The target was the SprT-like protein of Lactiplantibacillus plantarum.

Target sequence: MTDLELQQLVATISMHDFHRPFQHRAYFNARLRTTGGRYQLASHDIDINPKMLTDFDEATLIGVIKHELCHYHLHLTKRGYRHRDADFKRLLAQVGGSRYAPAPKQATARPYRYIYECQRCGRRYYRKRRMDTRRYTCGRCQGPIKLV

Starting binder sequence: MIEEIEKMIKEKKEFRNEIYKLTEYLIAKGLDPEVFDILFKIFLKTIKEINILEELLKEEKEEEEAKKQ

Structure prediction before any mutation:
Amino acid sequence: MTDLELQQLVATISMHDFHRPFQHRAYFNARLRTTGGRYQLASHDIDINPKMLTDFDEATLIGVIKHELCHYHLHLTKRGYRHRDADFKRLLAQVGGSRYAPAPKQATARPYRYIYECQRCGRRYYRKRRMDTRRYTCGRCQGPIKLV
Amino acid sequence: MIEEIEKMIKEKKEFRNEIYKLTEYLIAKGLDPEVFDILFKIFLKTIKEINILEELLKEEKEEEEAKKQ
Repeated sequence: MTDLELQQLVATISMHDFHRPFQHRAYFNARLRTTGGRYQLASHDIDINPKMLTDFDEATLIGVIKHELCHYHLHLTKRGYRHRDADFKRLLAQVGGSRYAPAPKQATARPYRYIYECQRCGRRYYRKRRMDTRRYTCGRCQGPIKLV
Repeated sequence: MIEEIEKMIKEKKEFRNEIYKLTEYLIAKGLDPEVFDILFKIFLKTIKEINILEELLKEEKEEEEAKKQ
């Protein structure tokens, strides 16, 4: 998913669930490590951790977008926009947004069934289906790979 | 198989873009809420399908890289 595609998704969710246009920028920021997304108070932009999609799924991504849009719309309309504020909690529940972003370092709840590790370089391969390790080697260094 | 998956992704991305353009047009015309809800569900479903196909493509590419040569 590109930044343009994210912009379109955020704009569409804003109209569908919040009944207000999103008028600022939405983009992926790979430098976000521990947070799933941010609403930036100064610029009014939203940036999203790309791992919310790549390590989870589109439902997780949408939940984080709704969370940030709660901050966005409440802040711009001079309402209680912080996590502890009643206005925020009410809007978040109404739109079905995530209360907090999942931690990316534990991101592998699903969809992978199999983890393979190169015995030479330590690179990991995440698979939904079993791989024949007799026929396949590490794509990086050609070392042997094993199921972890 | 990779070329087939790539073609499927391309076709679904084109379809998603058409749904988005239609949604924008209808918003500008005073969209019926029921029609908007249907388009929104189609848009999200298409995004989900693209994500599934992109994951499959990644797995197929990694499997080919892991081949013994």

All structures and binding outcomes here were predicted by computer, and none was measured.

The first trial combined Y20→A and F36→A. In the binder's first helix, Y20 had rested against target Q8, and in its second, F36 had covered target M15 and H16. The predicted binding outlook was positive, and the double mutant became the incumbent. A20 still met Q8, while A36 only grazed H16. New hydrogen bonds ran from binder R16 and N17 to target Q8, and from binder E24 to target T12. Removing bulk may have let these polar groups approach, though neither mutation could be credited separately.

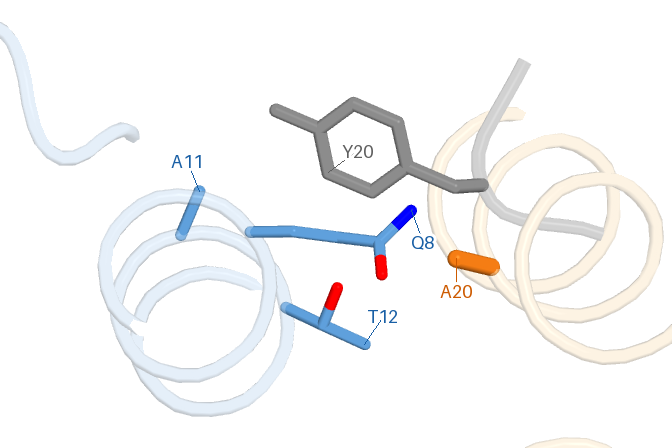
Y20→A beside target Q8, A11 and T12, with the old side chain in gray, the new one in orange and target residues in blue. Only one of the repeated predictions is pictured each time, with dashes for its possible hydrogen bonds; the text follows the consensus of the predictions, so the two can differ.

The second trial considered Q69→W at the binder's C-terminus, where glutamine had touched target G139. The mutation tended to leave predicted binding alone, and the incumbent stayed. Tryptophan reached target Q142 as well as G139, while binder N51 lost its hold on target E58. Extra contact at a presumably mobile chain end seemed to be worth little.

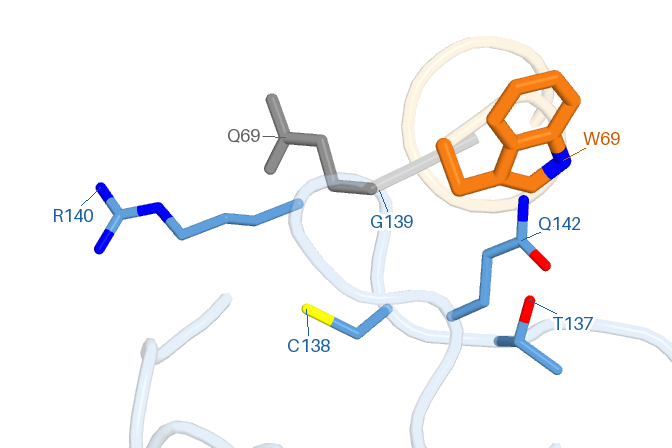
Q69→W with target T137, C138, G139, R140 and Q142, the old binder overlaid on the new pose.

The third trial paired I27→A with N51→Q. Binder I27 had lain against target M15 and H16, while N51 had touched target L53 and hydrogen-bonded to target E58. For binding to the target, the pair was predicted to be severely detrimental, and it was dropped. The binder could no longer be placed reliably. Loss of nonpolar cover over M15 and H16 was a plausible cause, but this trial did not separate the mutations.

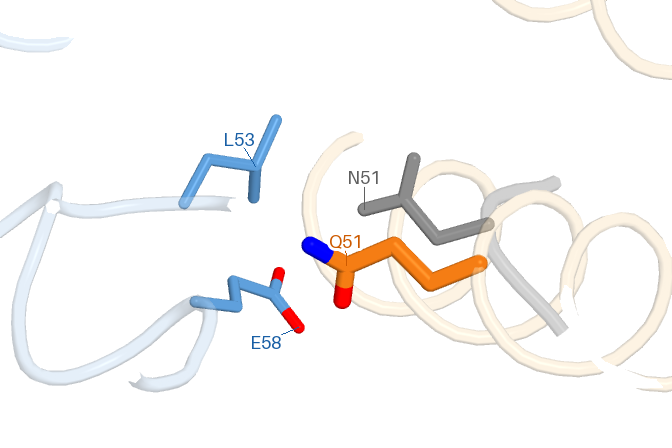
N51→Q with target L53 and E58.

The fourth trial made E24→Y in the first helix, where glutamate had hydrogen-bonded to the side chain and backbone of target T12 and leaned on target M15. The predicted outcome was a gain of affinity, and this variant became the incumbent. Tyrosine gave up the bonds to T12 and kept the contact with M15. An aromatic ring probably suited methionine better than did a carboxylate, which is costly to withdraw from water.

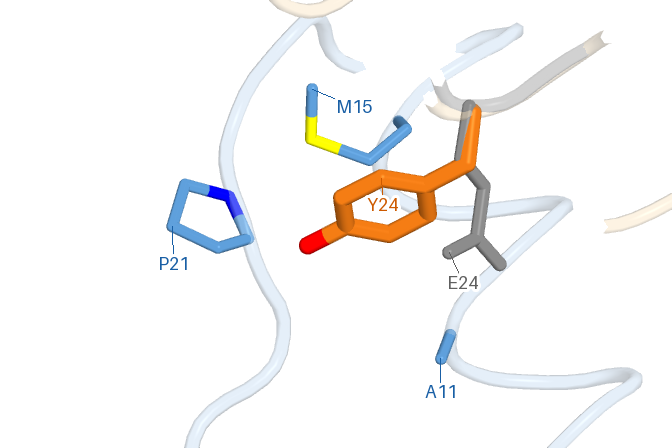
E24→Y with target A11, M15 and P21, the old binder overlaid on the new pose.

The fifth trial joined N51→Q to E59→K in the second helix. Binder N51 by then only brushed target L53 and E58, and E59 had no steady partner. The modelled binding outlook was neutral, so neither mutation was kept. In a shifted pose, Q51 met target F56, and K59 hydrogen-bonded to the backbone of target A109 but lay near the like charge of target R110. The tolerance of Q51 here suggested that I27→A had caused the loss in the third trial.

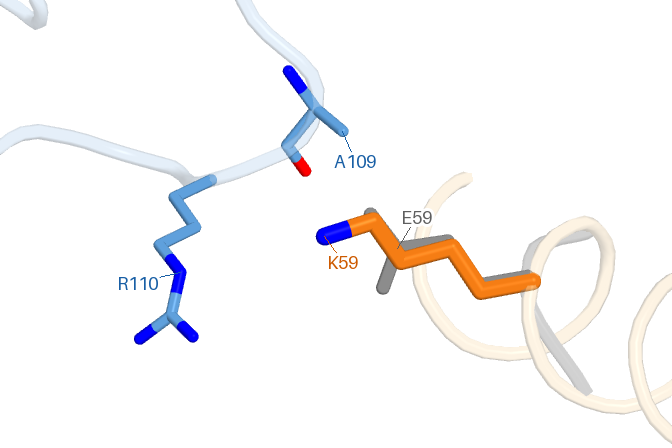
E59→K with target A109 and R110, the old binder overlaid on the new pose.

The sixth trial considered D37→N, at a second-helix aspartate that had hydrogen-bonded to target H16. Computed binding tended to stay where it was, and the incumbent stood. Asparagine also bonded to H16, which suggested that this contact did not depend on a negative charge.

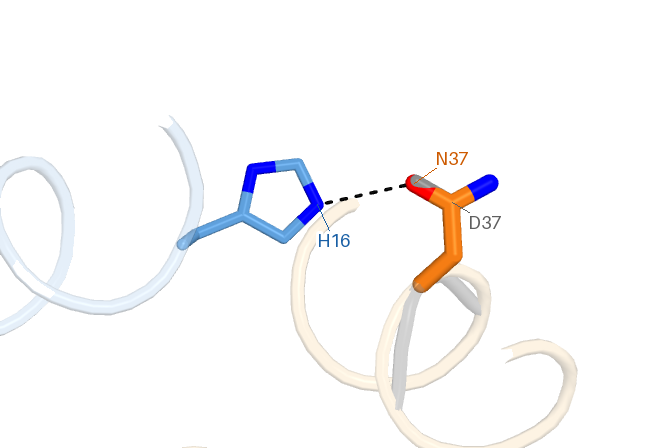
D37→N with target H16, the old binder overlaid on the new pose.

The seventh trial made Y24→L, replacing the ring that had rested on target M15. For binding, the mutation was predicted to be neutral, and tyrosine was retained. The pose moved, leucine settled against target T12 and M15, and binder A20 parted from target Q8. Since an aliphatic side chain served about as well as an aromatic one, nonpolar surface appeared to be what mattered here.

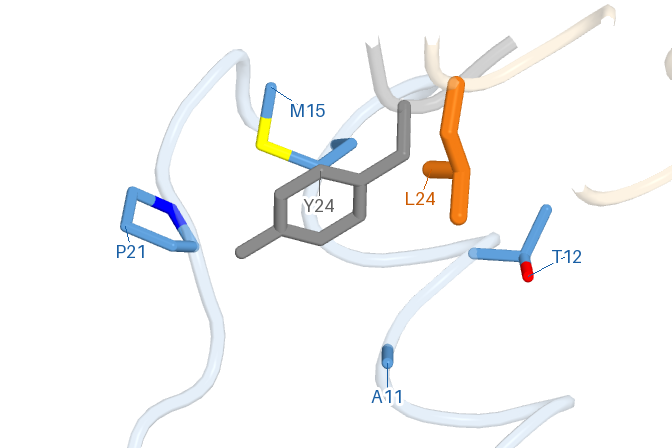
Y24→L with target A11, T12, M15 and P21.

The eighth trial combined K13→H with F43→K. In the first helix, K13 had formed a salt bridge with target E5, and in the second, F43 had pressed against target L9 and T12. The predicted outcome was a large loss of affinity, and both mutations were discarded. No trustworthy arrangement of the complex emerged. A charged lysine facing leucine was a likely burden, though mostly uncharged histidine could also have forfeited the salt bridge.

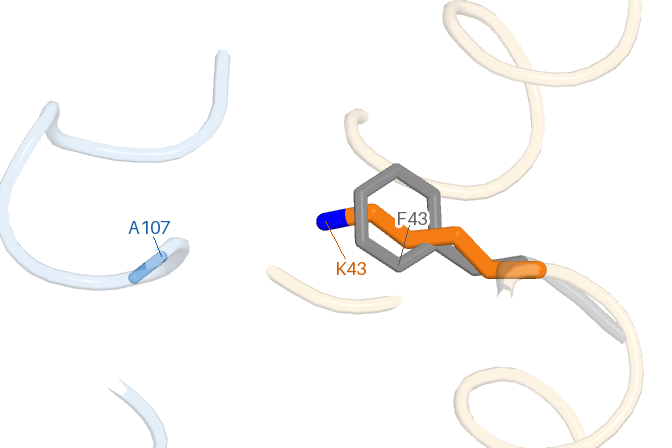
F43→K with target A107, the old binder overlaid on the new pose.

The ninth trial made N17→S, shortening a first-helix side chain that had hydrogen-bonded to target Q8. The predicted binding outlook was negative, and asparagine stayed. Serine still bonded to Q8, through both side chain and backbone, but the pose shifted. Binder R16 lost its own bond to Q8, and binder L44 left target I62. The shorter residue may have kept its partner at the expense of the wider fit, despite new contacts such as that of binder I47 with target E58.

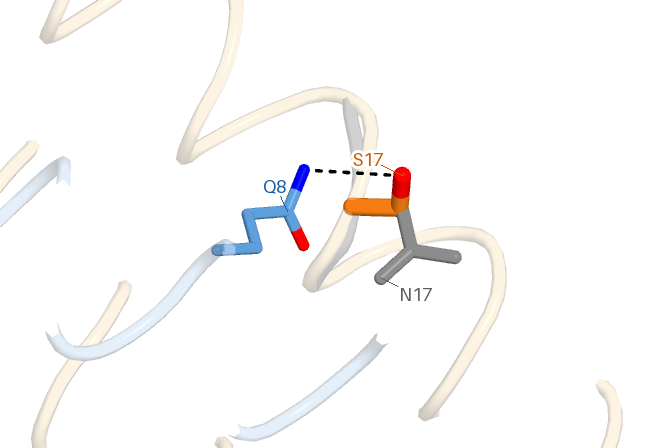
N17→S with target Q8, the old binder overlaid on the new pose.

The tenth trial considered E63→H, late in the second helix, where glutamate had made no lasting contact with the target. The mutation had little effect on predicted binding and was not carried forward. Histidine lay against target M131 and Y136, and binder N51 regained its hydrogen bond to target E58. The contacts did not explain why no benefit followed.

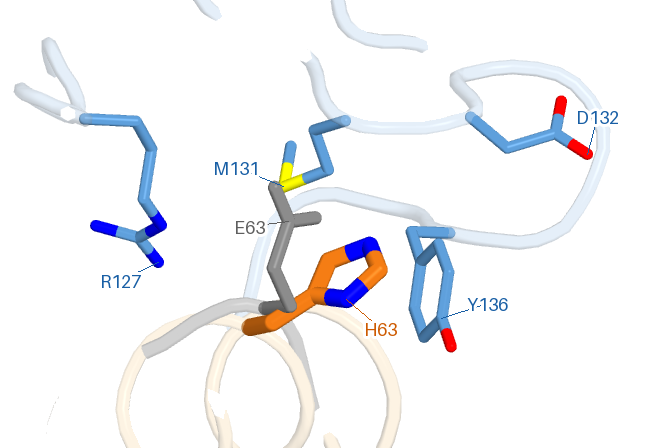
E63→H with target R127, M131, D132 and Y136, the old binder overlaid on the new pose.

The eleventh trial made E59→K alone, reversing the charge of a binder residue that had lacked a regular partner. For binding to the target, it was computed to be neutral, and the incumbent remained. The pose shifted, placing lysine near the like charge of target K128, while binder E55 formed a salt bridge with target R110. K59 had found different neighbours in the fifth trial, so this stretch of helix was probably only loosely positioned on the target.

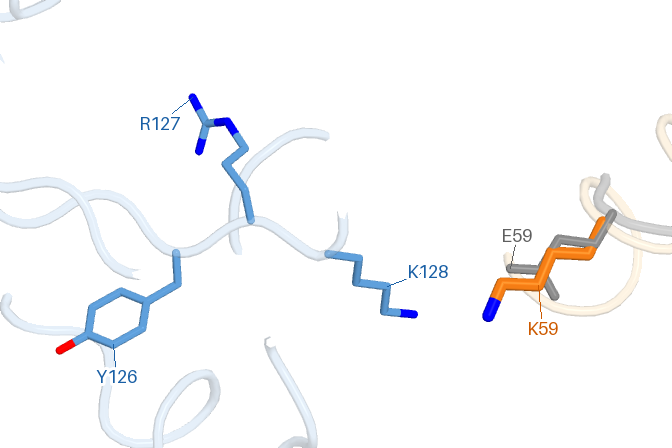
E59→K with target Y126, R127 and K128.

The twelfth trial made I27→L, exchanging the first-helix residue that had covered target M15 and H16 for its isomer. The predicted outcome was a slight gain of affinity, enough to make a new incumbent. Leucine kept the same partners, and a shift in pose brought binder Y24 against target A11. Moving the side-chain branch away from the backbone may have eased the fit, and leucine's greater preference for helices may also have helped.

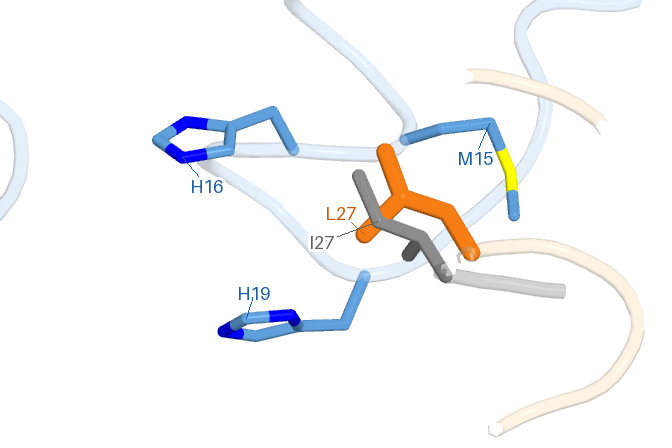
I27→L with target M15, H16 and H19.

The thirteenth trial made F43→Q, where the incumbent's phenyl ring had lain across target Q8, L9 and T12. The computed binding outlook was strongly negative, and phenylalanine was kept. The complex was too uncertain for new contacts to be read. This single mutation isolated position 43 as the eighth trial had not, and implied that losing the large hydrophobic ring was damaging even when no charge was introduced.

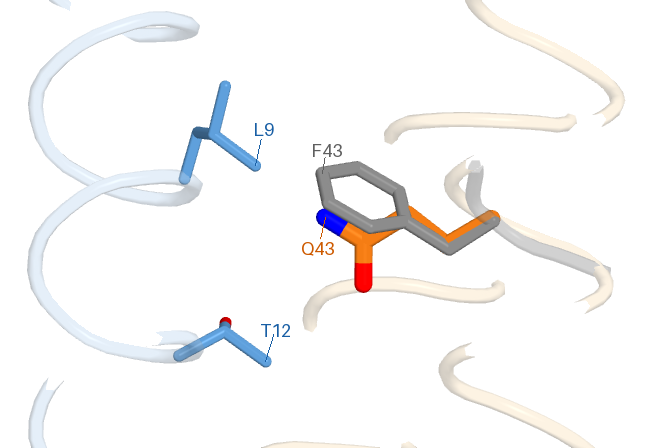
F43→Q with target L9 and T12, the old binder overlaid on the new pose.

The fourteenth trial considered A20→S together with Y24→M. Binder A20 had touched target Q8, and Y24 had spanned target A11 and M15. The pair tended to leave modelled binding unchanged and was not adopted. In an altered pose, serine stayed against Q8 and added a hydrogen bond to target T12, while methionine contacted A11, T12 and M15. The result was consistent with a small residue sufficing at 20 and a nonpolar one at 24, although opposing effects could have cancelled.

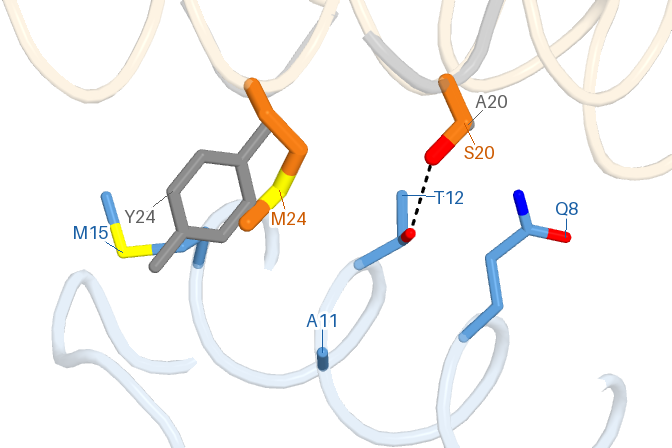
Y24→M and A20→S with target Q8, A11, T12 and M15, the old binder overlaid on the new pose.

The fifteenth trial repeated D37→N on the incumbent carrying L27, in which aspartate still hydrogen-bonded to target H16. For binding, the mutation was again predicted to be neutral, and aspartate remained. The bond to H16 survived a shift in pose, and a new salt bridge between binder E55 and target R129 brought no evident advantage. Amide and carboxylate seemed to serve the histidine equally well.

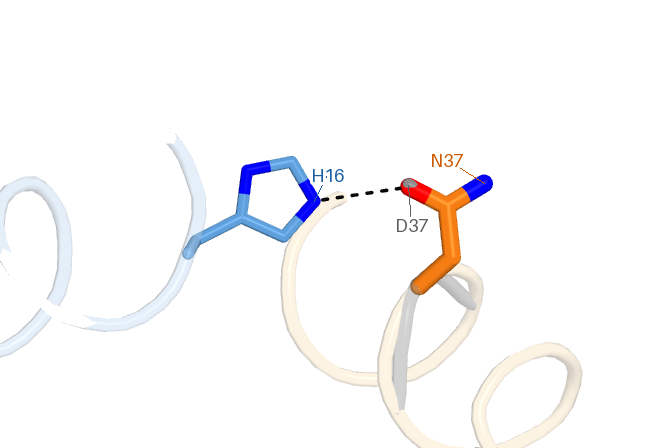
D37→N with target H16, the old binder overlaid on the new pose.

The best design overall was that of the twelfth trial, carrying Y20→A, E24→Y, I27→L and F36→A. Its predicted binding was far better than that of the starting design, and its interface was modelled with confidence.

Final binder sequence: MIEEIEKMIKEKKEFRNEIAKLTYYLLAKGLDPEVADILFKIFLKTIKEINILEELLKEEKEEEEAKKQ

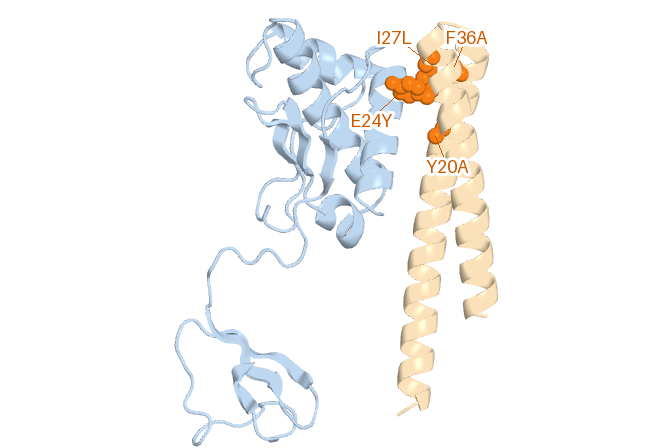
The whole final complex, with the target in pale blue, the binder in pale orange and the side chains that differ from the start as orange spheres.

The predictions favored a binder whose two helices covered the target's helical face from E5 to H16. The clearest preference was for a large hydrophobic residue at binder position 43, where phenylalanine met target Q8, L9 and T12. Around target M15, they favored leucine slightly over isoleucine at binder position 27, and tyrosine or another sizeable nonpolar residue over glutamate at 24. Alanines at binder positions 20 and 36 were preferred, as a pair, to aromatic residues. Binder F40 lay on target T12, I13 and H16, binder L44 on target I62, and binder K48 on target E58, but none of these was varied.

Polar contacts completed the favored interface. Binder K13 and R16 supplied positive charges for target E5, binder R16 and N17 hydrogen-bonded to target Q8, and either aspartate or asparagine at binder position 37 served target H16. The predictions argued against glutamine at 43 and serine at 17 and, less directly, against lysine at 43 and alanine at 27. They gave no reward for added contacts near the binder's C-terminus, favoring instead a close nonpolar fit on the target's N-terminal helix with these polar partners in reach.